The target is the relaxosome protein TraM from Enterobacterales.

Target sequence: MGRLNIYVKQKIESEIRDIVQAEIQKGAATNEMTISSMCNELLRLGLMVYKAQDEDGSAFDVLEFRRDLIKKAAASREAGVLITAMMSEVYERVCGNTDRGEIDEVINKNLSAIYNAESTAEQAHFVADDGE

Starting minibinder sequence: SRMLEQFMKASEYLDKMLSLALEMKEELLEKGIDDKNKVKEAIEFFSLLSKKSLEIANAGLSGEFDAPTAEEYFDELKERAEKIIA

A model of the two together, with the target as the first chain:
């Protein structure tokens, strides 16, 4: 028996609440059908599905494909950052100090755009402690 | 299998994006860059490519991948690359 502290995306939380309400309307006892009990059942079912995929060895491996997408995104990001640094060097060789403030602003703006794109998933809607 | 198809397609477009970036880098190094406007356009191209690649990956990870959108990103970037090299 243990306690997990997790943040649940708003859509998932909303769907769980809808399921609990629907089961209560179907006649489930309100002291047996709760958010906590529904989450435990969904986690149990998720673990069963996860283990079944690994056990066969031929099933779709969600973790492996997620790793693949993360690796390829990281590769493209690093290429963009490194090549931008190369272009800064090229600019110096071609143009010297001509409009250096302008090119530095372009470089910094574009590097910031790459780094800001990484934070998008972390800014997904969060579940407040007050549960609303 | 639908989830697998979406992951495979997202992975394919990420491969295309990286290949395009590396091809563009090689073209710029081989032909040389001789004015500041091409340097600025190249910087903007690689930044946009990285941003769109992250968007494709995030969409794939979240189960929201849309192949027409990824194709539009790739086609736009390919057109930009051709204009910069020309």
């Amino acid at each position: 028996m243990g306690r997990l502290n997790i943040y649940v995306k708003q859509k998932i939380e909303s769907e769980i609440r809808d399921i609990v309400q629907a089961e209560i309307q179907k006649g489930a006892a309100t002291n047996e059908m709760t958010i906590s009990s529904m989450c435990n059942e969904l986690l149990r079912l998720g673990l069963m599905v996860y283990k079944a995929q690994d056990e066969d060895g031929s099933a779709f491996d969600v973790l492996e494909f997620r790793r693949d997408l993360i690796k390829k995104a990281a590769a493209s990001r690093e290429a963009g950052v490194l090549i931008t640094a190369m272009m800064s060097e090229v600019y110096e060789r071609v143009c010297g100090n001509t409009d250096r403030g302008e090119i530095d602003e372009v470089i910094n703006k574009n590097l910031s755009a790459i780094y800001n794109a990484e934070s998008t998933a972390e800014q997904a809607h969060f579940v407040a402690d007050d549960g609303e | 299998s639908r989830m697998l198809e979406q992951f495979m397609k997202a992975s394919e477009y990420l491969d295309k994006m990286l290949s395009l970036a590396l091809e563009m880098k090689e073209e710029l190094l081989e032909k040389g860059i001789d004015d500041k406007n091409k340097v600025k356009e190249a910087i903007e191209f690689f930044s946009l490519l990285s941003k769109k690649s992250l968007e494709i990956a995030n969409a794939g990870l979240s189960g929201e991948f849309d192949a027409p959108t990824a194709e539009e990103y790739f086609d736009e970037l390919k057109e930009r690359a051709e204009k910069i090299i020309a």

All the structures and binding effects here are computed rather than measured, and they may be mistaken.

## Trial 1: Position 51

We begin by changing binder lysine 51 to glutamate, which underperforms the starting design in silico. The lysine, on the second helix, only grazes target Ala117, and the glutamate finds no lasting partner. Farther along, binder Leu54 reaches target Ala73, while binder Leu61 loses its backbone hydrogen bond to target Arg66. The charge reversal may matter, but the local contacts offer little explanation. We keep the lysine.

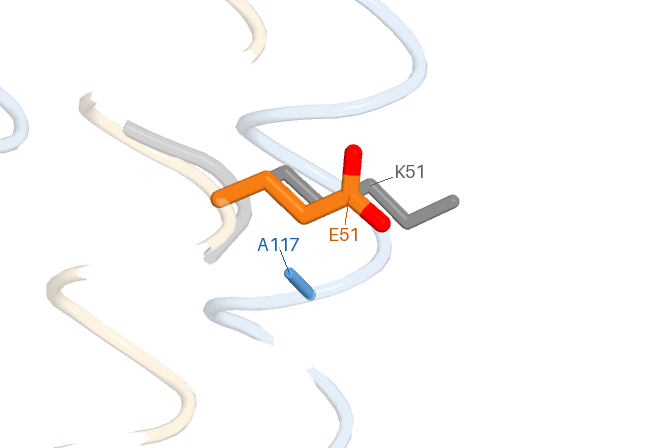
Lysine 51 to glutamate beside target Ala117, with the old side chain in gray, the new one in orange and target residues in blue. In every panel, a dashed line is a polar contact in that particular model; the discussion ignores those that don't recur across predictions.

## Trial 2: Position 54

On the same helix, leucine 54 to glutamine is expected to enhance affinity. The leucine lies against target Ala117 and Glu118, and the glutamine against Ala117 and Ala121. Binder Ile43 and Ala57 also pick up target Val106 and Leu69, respectively, although binder Ser50 loses its hydrogen bond to the backbone of target Ser76. A polar side chain may suit this partly polar patch and let the helix settle differently. This becomes the best design so far.

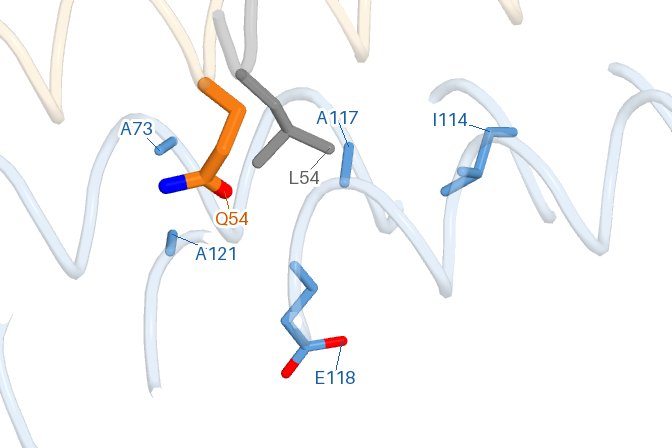
Leucine 54 to glutamine, with target Ala117, Glu118 and Ala121.

## Trial 3: Position 47

Serine 47 to alanine is predicted to be neutral. The binder's serine hydrogen-bonds to both the side chain and the backbone of target Asn110. Alanine gives that up but rests against target Asn110 and Ile114. Hydrogen bonds that merely replace bonds to water can be worth little, which may be the case here. Serine stays.

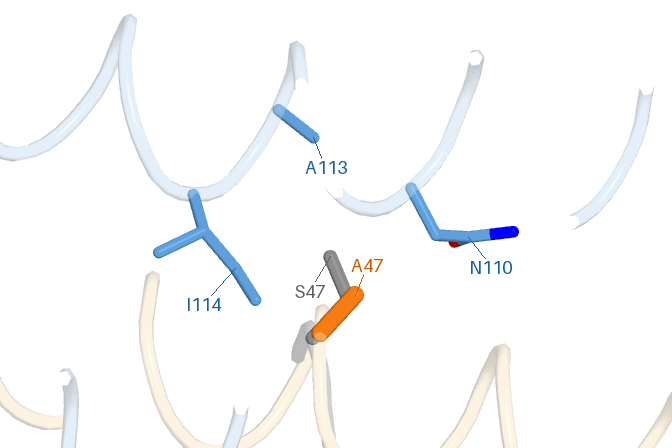
Serine 47 to alanine, with target Asn110, Ala113 and Ile114.

## Trial 4: Position 57

Changing alanine 57 to valine brings a large predicted loss. Alanine, on the second helix, touches target Leu69, and valine adds target Ala73, but binder Leu61 loses its backbone hydrogen bond to target Arg66. Valine branches close to the backbone and is less comfortable in a helix, so it may wedge this end of the binder out of place. We retain alanine.

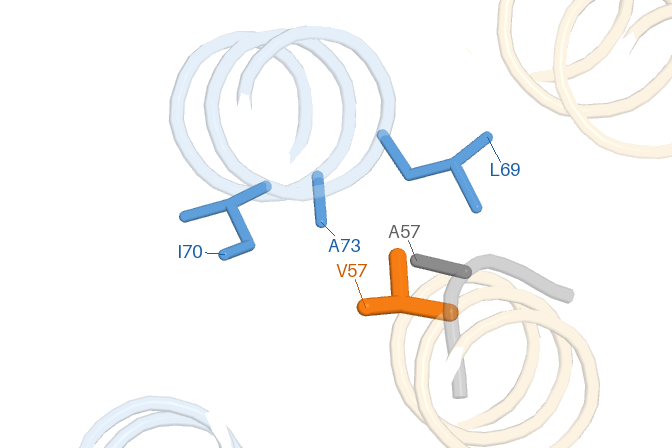
Alanine 57 to valine, with target Leu69, Ile70 and Ala73.

## Trial 5: Position 61

Leucine 61 to phenylalanine is expected to reduce affinity sharply. Both side chains meet target Arg66, Leu69, Ile70 and His125, but with phenylalanine the backbone hydrogen bond to Arg66 disappears. So does a distant salt bridge between binder Lys36 and target Glu102. The ring may be too bulky for this spot, shifting the whole second helix. Leucine remains.

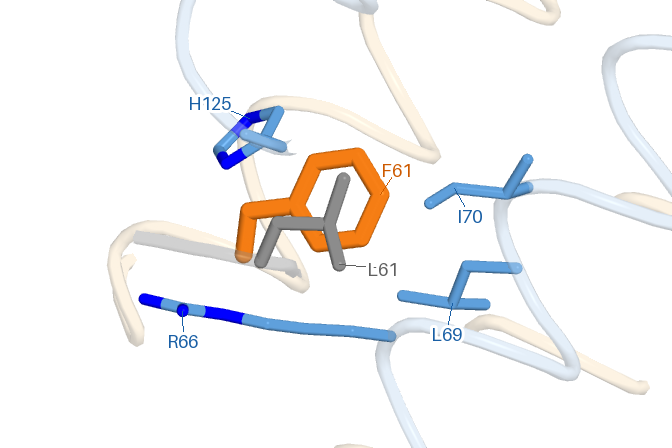
Leucine 61 to phenylalanine, with target Arg66, Leu69, Ile70 and His125.

## Trial 6: Position 17

Moving to the first helix, methionine 17 to phenylalanine is predicted to be deleterious. Methionine just brushes target Ser76, and phenylalanine makes no consistent contact with the target. Binder Phe7 gains target Val62, while binder Ala57 loses target Leu69. Any effect is probably indirect, and these contacts do not settle its cause. The substitution is dropped.

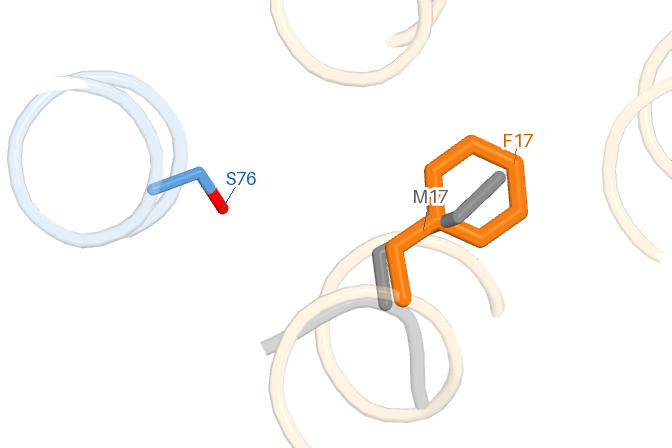
Methionine 17 to phenylalanine, near target Ser76.

## Trial 7: Positions 8, 35 and 46

Here we have methionine 8 to phenylalanine, aspartate 35 to lysine and phenylalanine 46 to tyrosine, and together they underperform badly in silico. Before and after, binder residue 8 only skims target Phe65, and loop residue 35 only skims target Val94. On the second helix, Tyr46 keeps the contact with target Ile83 and adds Gly80. Pushing a hydroxyl into that nonpolar patch could be costly, but we cannot separate the three effects, and none of the substitutions is kept.

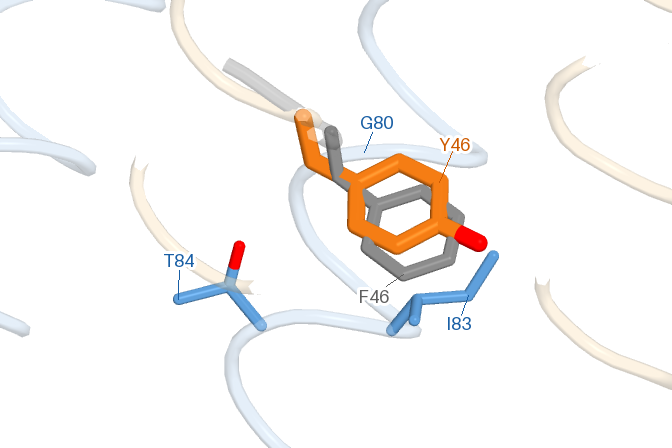
Phenylalanine 46 to tyrosine, with target Gly80, Ile83 and Thr84.

## Trial 8: Positions 7 and 39

Pairing phenylalanine 7 to leucine with valine 39 to isoleucine yields a predicted gain. On the first helix, Leu7 keeps target Phe65, Arg66 and Leu69 and adds Val62. On the second, Ile39 extends its reach from target Met87 and Tyr91 to Val90 and Val94. Binder Leu4 and Ser11 also gain contacts, though binder Ile43 loses target Val106.

One side chain shrinks and the other grows, which suggests a closer match to two hydrophobic patches, without telling us which matters more. Both go into the best design so far.

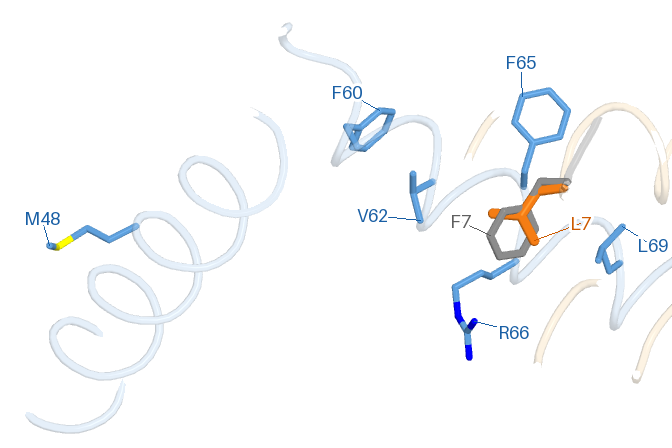
Phenylalanine 7 to leucine, with target Val62, Phe65, Arg66 and Leu69.

## Trial 9: Positions 35 and 49

Aspartate 35 to threonine, together with leucine 49 to valine, is expected to reduce affinity. The binder's loop residue goes from no stable contact to a glancing one with target Val94, and residue 49 stays at the fringe of target Ser76. Hydrogen bonds appear from binder Ser53 and Gln54, but binder Ser11, Ile43 and Ala57 lose packing against target Phe65, Thr84 and Leu69, respectively. Perhaps the pair disturbs the binder's own shape. We take neither forward.

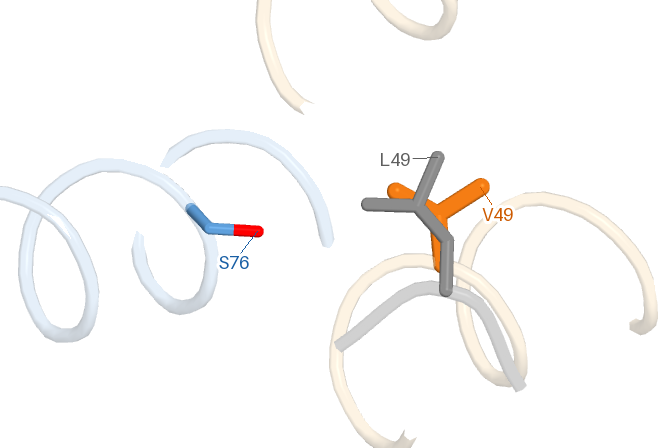
Leucine 49 to valine, near target Ser76.

## Trial 10: Positions 14 and 50

With leucine 14 to aspartate and serine 50 to asparagine, the predicted loss is large. Binder Leu14 lies against target Leu69 and Lys72, and aspartate exchanges that for a hydrogen bond to target Ser76. Binder Asn50 keeps the serine's contact with target Ile114 and bonds to the backbone of Ser76.

The second helix gains some packing, but on the first, Leu7 and Ala10 let go of target Leu69, and Ser11 of target Phe65. A charge in this hydrophobic cluster is a plausible cause, although the asparagine may contribute. Both are discarded.

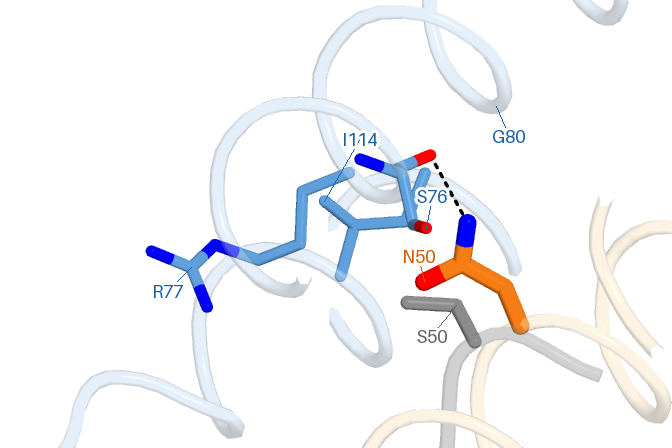
Serine 50 to asparagine, with target Ser76, Arg77, Gly80 and Ile114.

## Trial 11: Positions 18, 50 and 84

The combination of leucine 18 to asparagine, serine 50 to alanine and isoleucine 84 to leucine outperforms the best design so far in silico. Where binder Leu18 leaned on target Ala75, asparagine hydrogen-bonds to the backbone of target Lys72 and to both the backbone and side chain of Ser76. Binder Ala50 moves from target Ile114 to Ser76 and Arg77. Residue 84, on the third helix, has no lasting target contact in either form.

Elsewhere, contacts with target Val106 are gained, and some with Met86, Met87 and Cys95 are lost. A short amide beside a small, helix-friendly alanine may let the binder close in around target Ser76, though the credit belongs to the set. All three are carried forward.

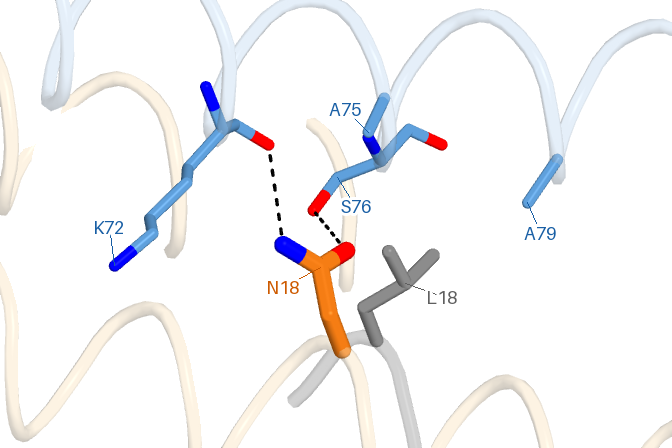
Leucine 18 to asparagine, with target Lys72, Ala75, Ser76 and Ala79.

## Trial 12: Positions 47 and 51

Serine 47 to alanine plus lysine 51 to valine leaves predicted affinity about where it was. Binder residue 47 again loses its hydrogen bonding to target Asn110 while staying in contact. Val51 trades the lysine's faint touch on target Ala117 for packing with Ala113, and binder Phe46 loses target Ala79. In this pairing, position 51 apparently needs no positive charge. The design is left as it is.

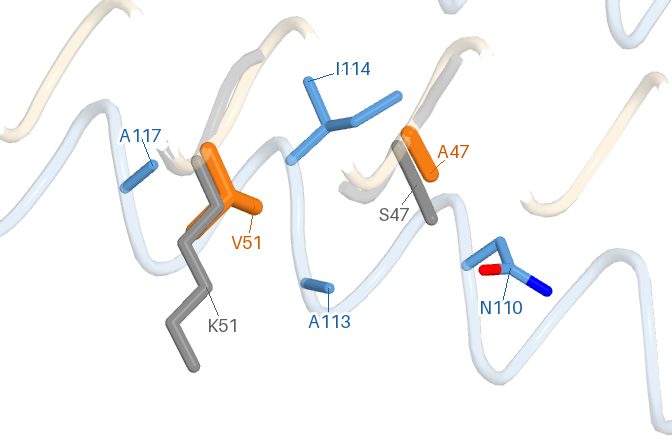
Serine 47 to alanine and lysine 51 to valine, with target Asn110, Ala113, Ile114 and Ala117.

## Trial 13: Position 36

At the start of the second helix, lysine 36 to isoleucine is predicted to be deleterious. Lysine lays its carbon chain against target Tyr91 and forms a salt bridge with target Asp99. Isoleucine can do only the first job. Binder Lys40 gains packing with target Glu102, but that does not seem to make up for the lost charge pair, so we keep Lys36.

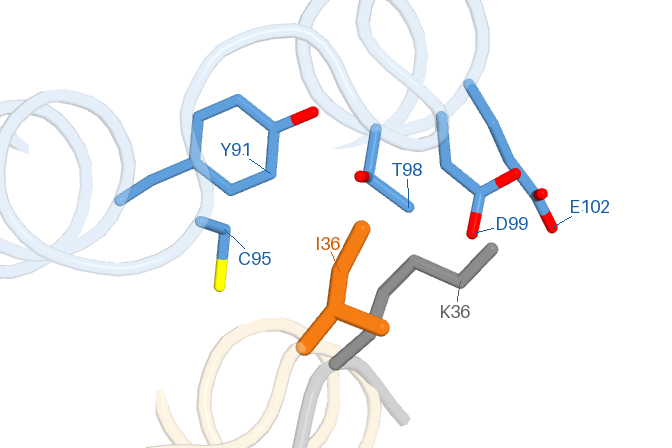
Lysine 36 to isoleucine, with target Tyr91, Asp99 and Glu102.

## Trial 14: Position 18

Asparagine 18 to arginine underperforms by a wide margin in silico. The hydrogen bonds to target Lys72 and Ser76 vanish, and arginine holds no steady contact in their place. Binder Ser53 also loses its bond to target Ser76, and binder Phe46 and Lys40 lose target Ala79 and Val106, respectively. Arginine is probably too long for this site, and its charge may sit poorly near target Lys72. Asparagine stays.

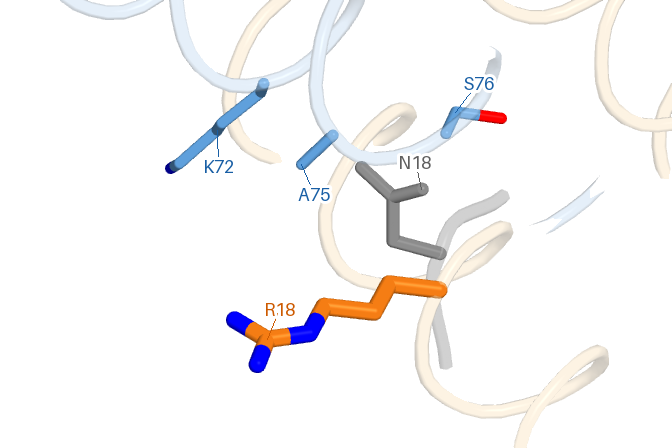
Asparagine 18 to arginine, with target Lys72, Ala75 and Ser76.

## Trial 15: Positions 25 and 54

Lysine 25 to glutamine and glutamine 54 to methionine together give a predicted loss. Binder residue 25 meets target Ile83 either way. In the best design so far, Gln54 hydrogen-bonds to target Arg77, whereas methionine simply lies against Arg77, Ala117 and Glu118. Binder Phe46, Ala50 and Ala57 each lose a contact, despite gains at Ser47 and Asn58. This fits the earlier preference for glutamine over leucine, though the change at 25 may share the blame. Neither is adopted.

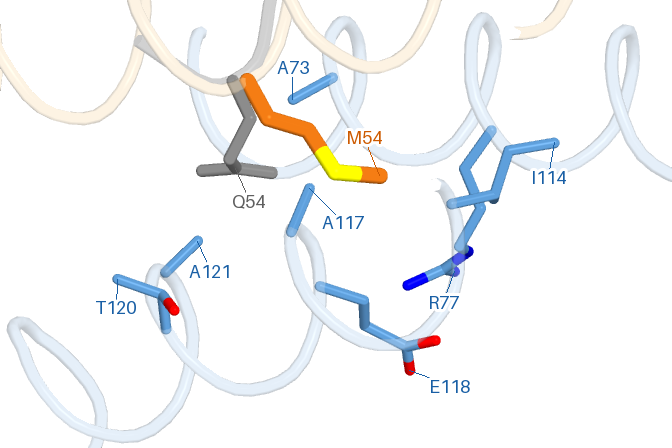
Glutamine 54 to methionine, with target Arg77, Ala117 and Glu118.

## Trial 16: Positions 3, 8 and 47

Methionine 3 to glutamate, methionine 8 to lysine and serine 47 to alanine are, as a group, predicted to be neutral. Binder Glu3 keeps target Val62 but loses Met48, and binder Lys8 keeps the methionine's contact with target Phe65. Ala47 once more gives up the bond to target Asn110. The new charges can probably point toward water while their carbon stems do the packing. We keep the existing residues.

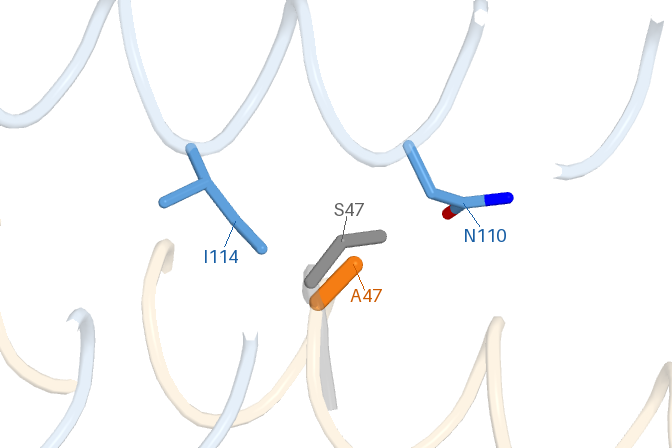
Serine 47 to alanine, with target Asn110 and Ile114.

## Trial 17: Position 44

For glutamate 44 to asparagine, no real change in affinity is expected. The glutamate, on the second helix, hardly reaches target Asn110, while asparagine forms a hydrogen bond with it. Binder Lys36 also picks up target Cys95. As at position 47, a bond to target Asn110 seems to be worth little, and the glutamate remains.

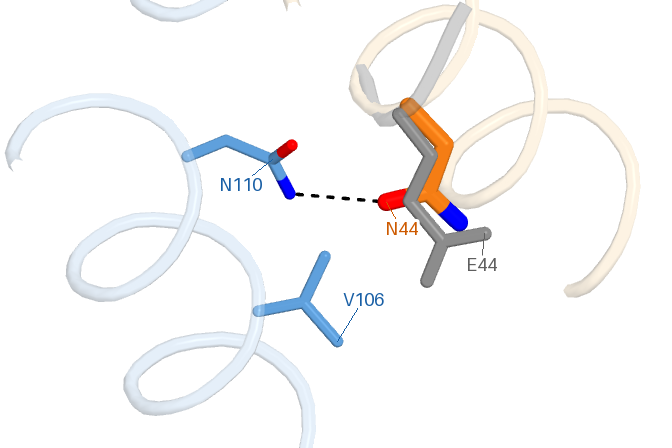
Glutamate 44 to asparagine, with target Val106 and Asn110.

## Trial 18: Positions 17, 47 and 51

Combining methionine 17 to tyrosine, serine 47 to alanine and lysine 51 to valine produces neither a predicted gain nor a loss. Binder residue 17 stays clear of the target, Ala47 loses the bond to target Asn110, and Val51 nestles against target Ala113 and Ala117. Other contacts come and go, including the loss of binder Asn18's bond to the backbone of target Lys72. A ring at 17 is tolerated in this setting, so bulk alone is unlikely to explain the phenylalanine result. None of these is retained.

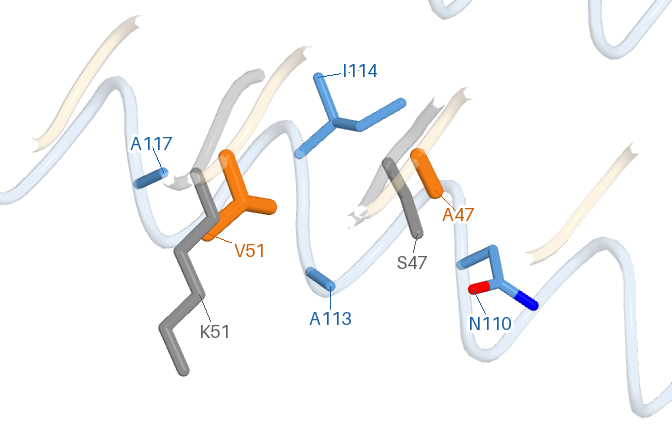
Serine 47 to alanine and lysine 51 to valine, with target Asn110, Ala113, Ile114 and Ala117.

## Trial 19: Position 3

On its own, methionine 3 to glutamate performs on a par with the best design so far in silico. The binder again loses target Met48 and keeps Val62, which suggests that the tip of the first helix contributes little through Met48. Methionine stays.

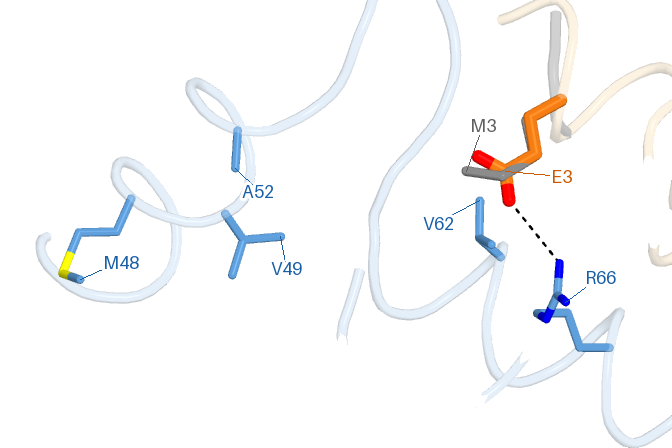
Methionine 3 to glutamate, with target Met48, Val62 and Arg66.

## What TraM asks of a binder

The best design overall comes from trial 11. It carries leucine 54 to glutamine, phenylalanine 7 to leucine, valine 39 to isoleucine, leucine 18 to asparagine, serine 50 to alanine and isoleucine 84 to leucine. It far outperforms the starting design in silico, and its interface is predicted with confidence.

Final minibinder sequence: SRMLEQLMKASEYLDKMNSLALEMKEELLEKGIDDKNKIKEAIEFFSLLAKKSQEIANAGLSGEFDAPTAEEYFDELKERAEKLIA

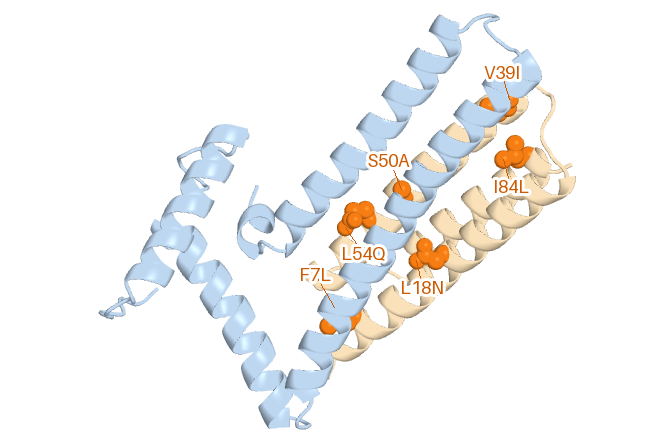
The final complex, with the target in pale blue, the binder in pale orange and the side chains that differ from the start as orange spheres.

The predictions favor two helices with well-fitted nonpolar side chains at two patches. Binder Leu4, Leu7, Leu14, Ala57 and Leu61 cover the region of target Val62, Phe65 and Leu69. Binder Ile39, Ile43 and Phe46 cover the stretch from target Ile83 through Met87 to Tyr91.

They also favor particular polar partners: a short amide at binder position 18 for target Lys72 and Ser76, glutamine at 54 for target Arg77, and lysine at 36 for target Asp99. Alanine at 50 fits alongside them, though it was never tested alone. Binder positions 3, 44 and 47 look more forgiving, and hydrogen bonds to target Asn110 bring no clear predicted benefit.

The predictions argue against extra bulk at binder positions 57 and 61, arginine at 18, glutamate at 51, phenylalanine at 17 and giving up the charge at 36. Aspartate at 14 and tyrosine at 46 are also suspect, although each was tried only alongside other substitutions.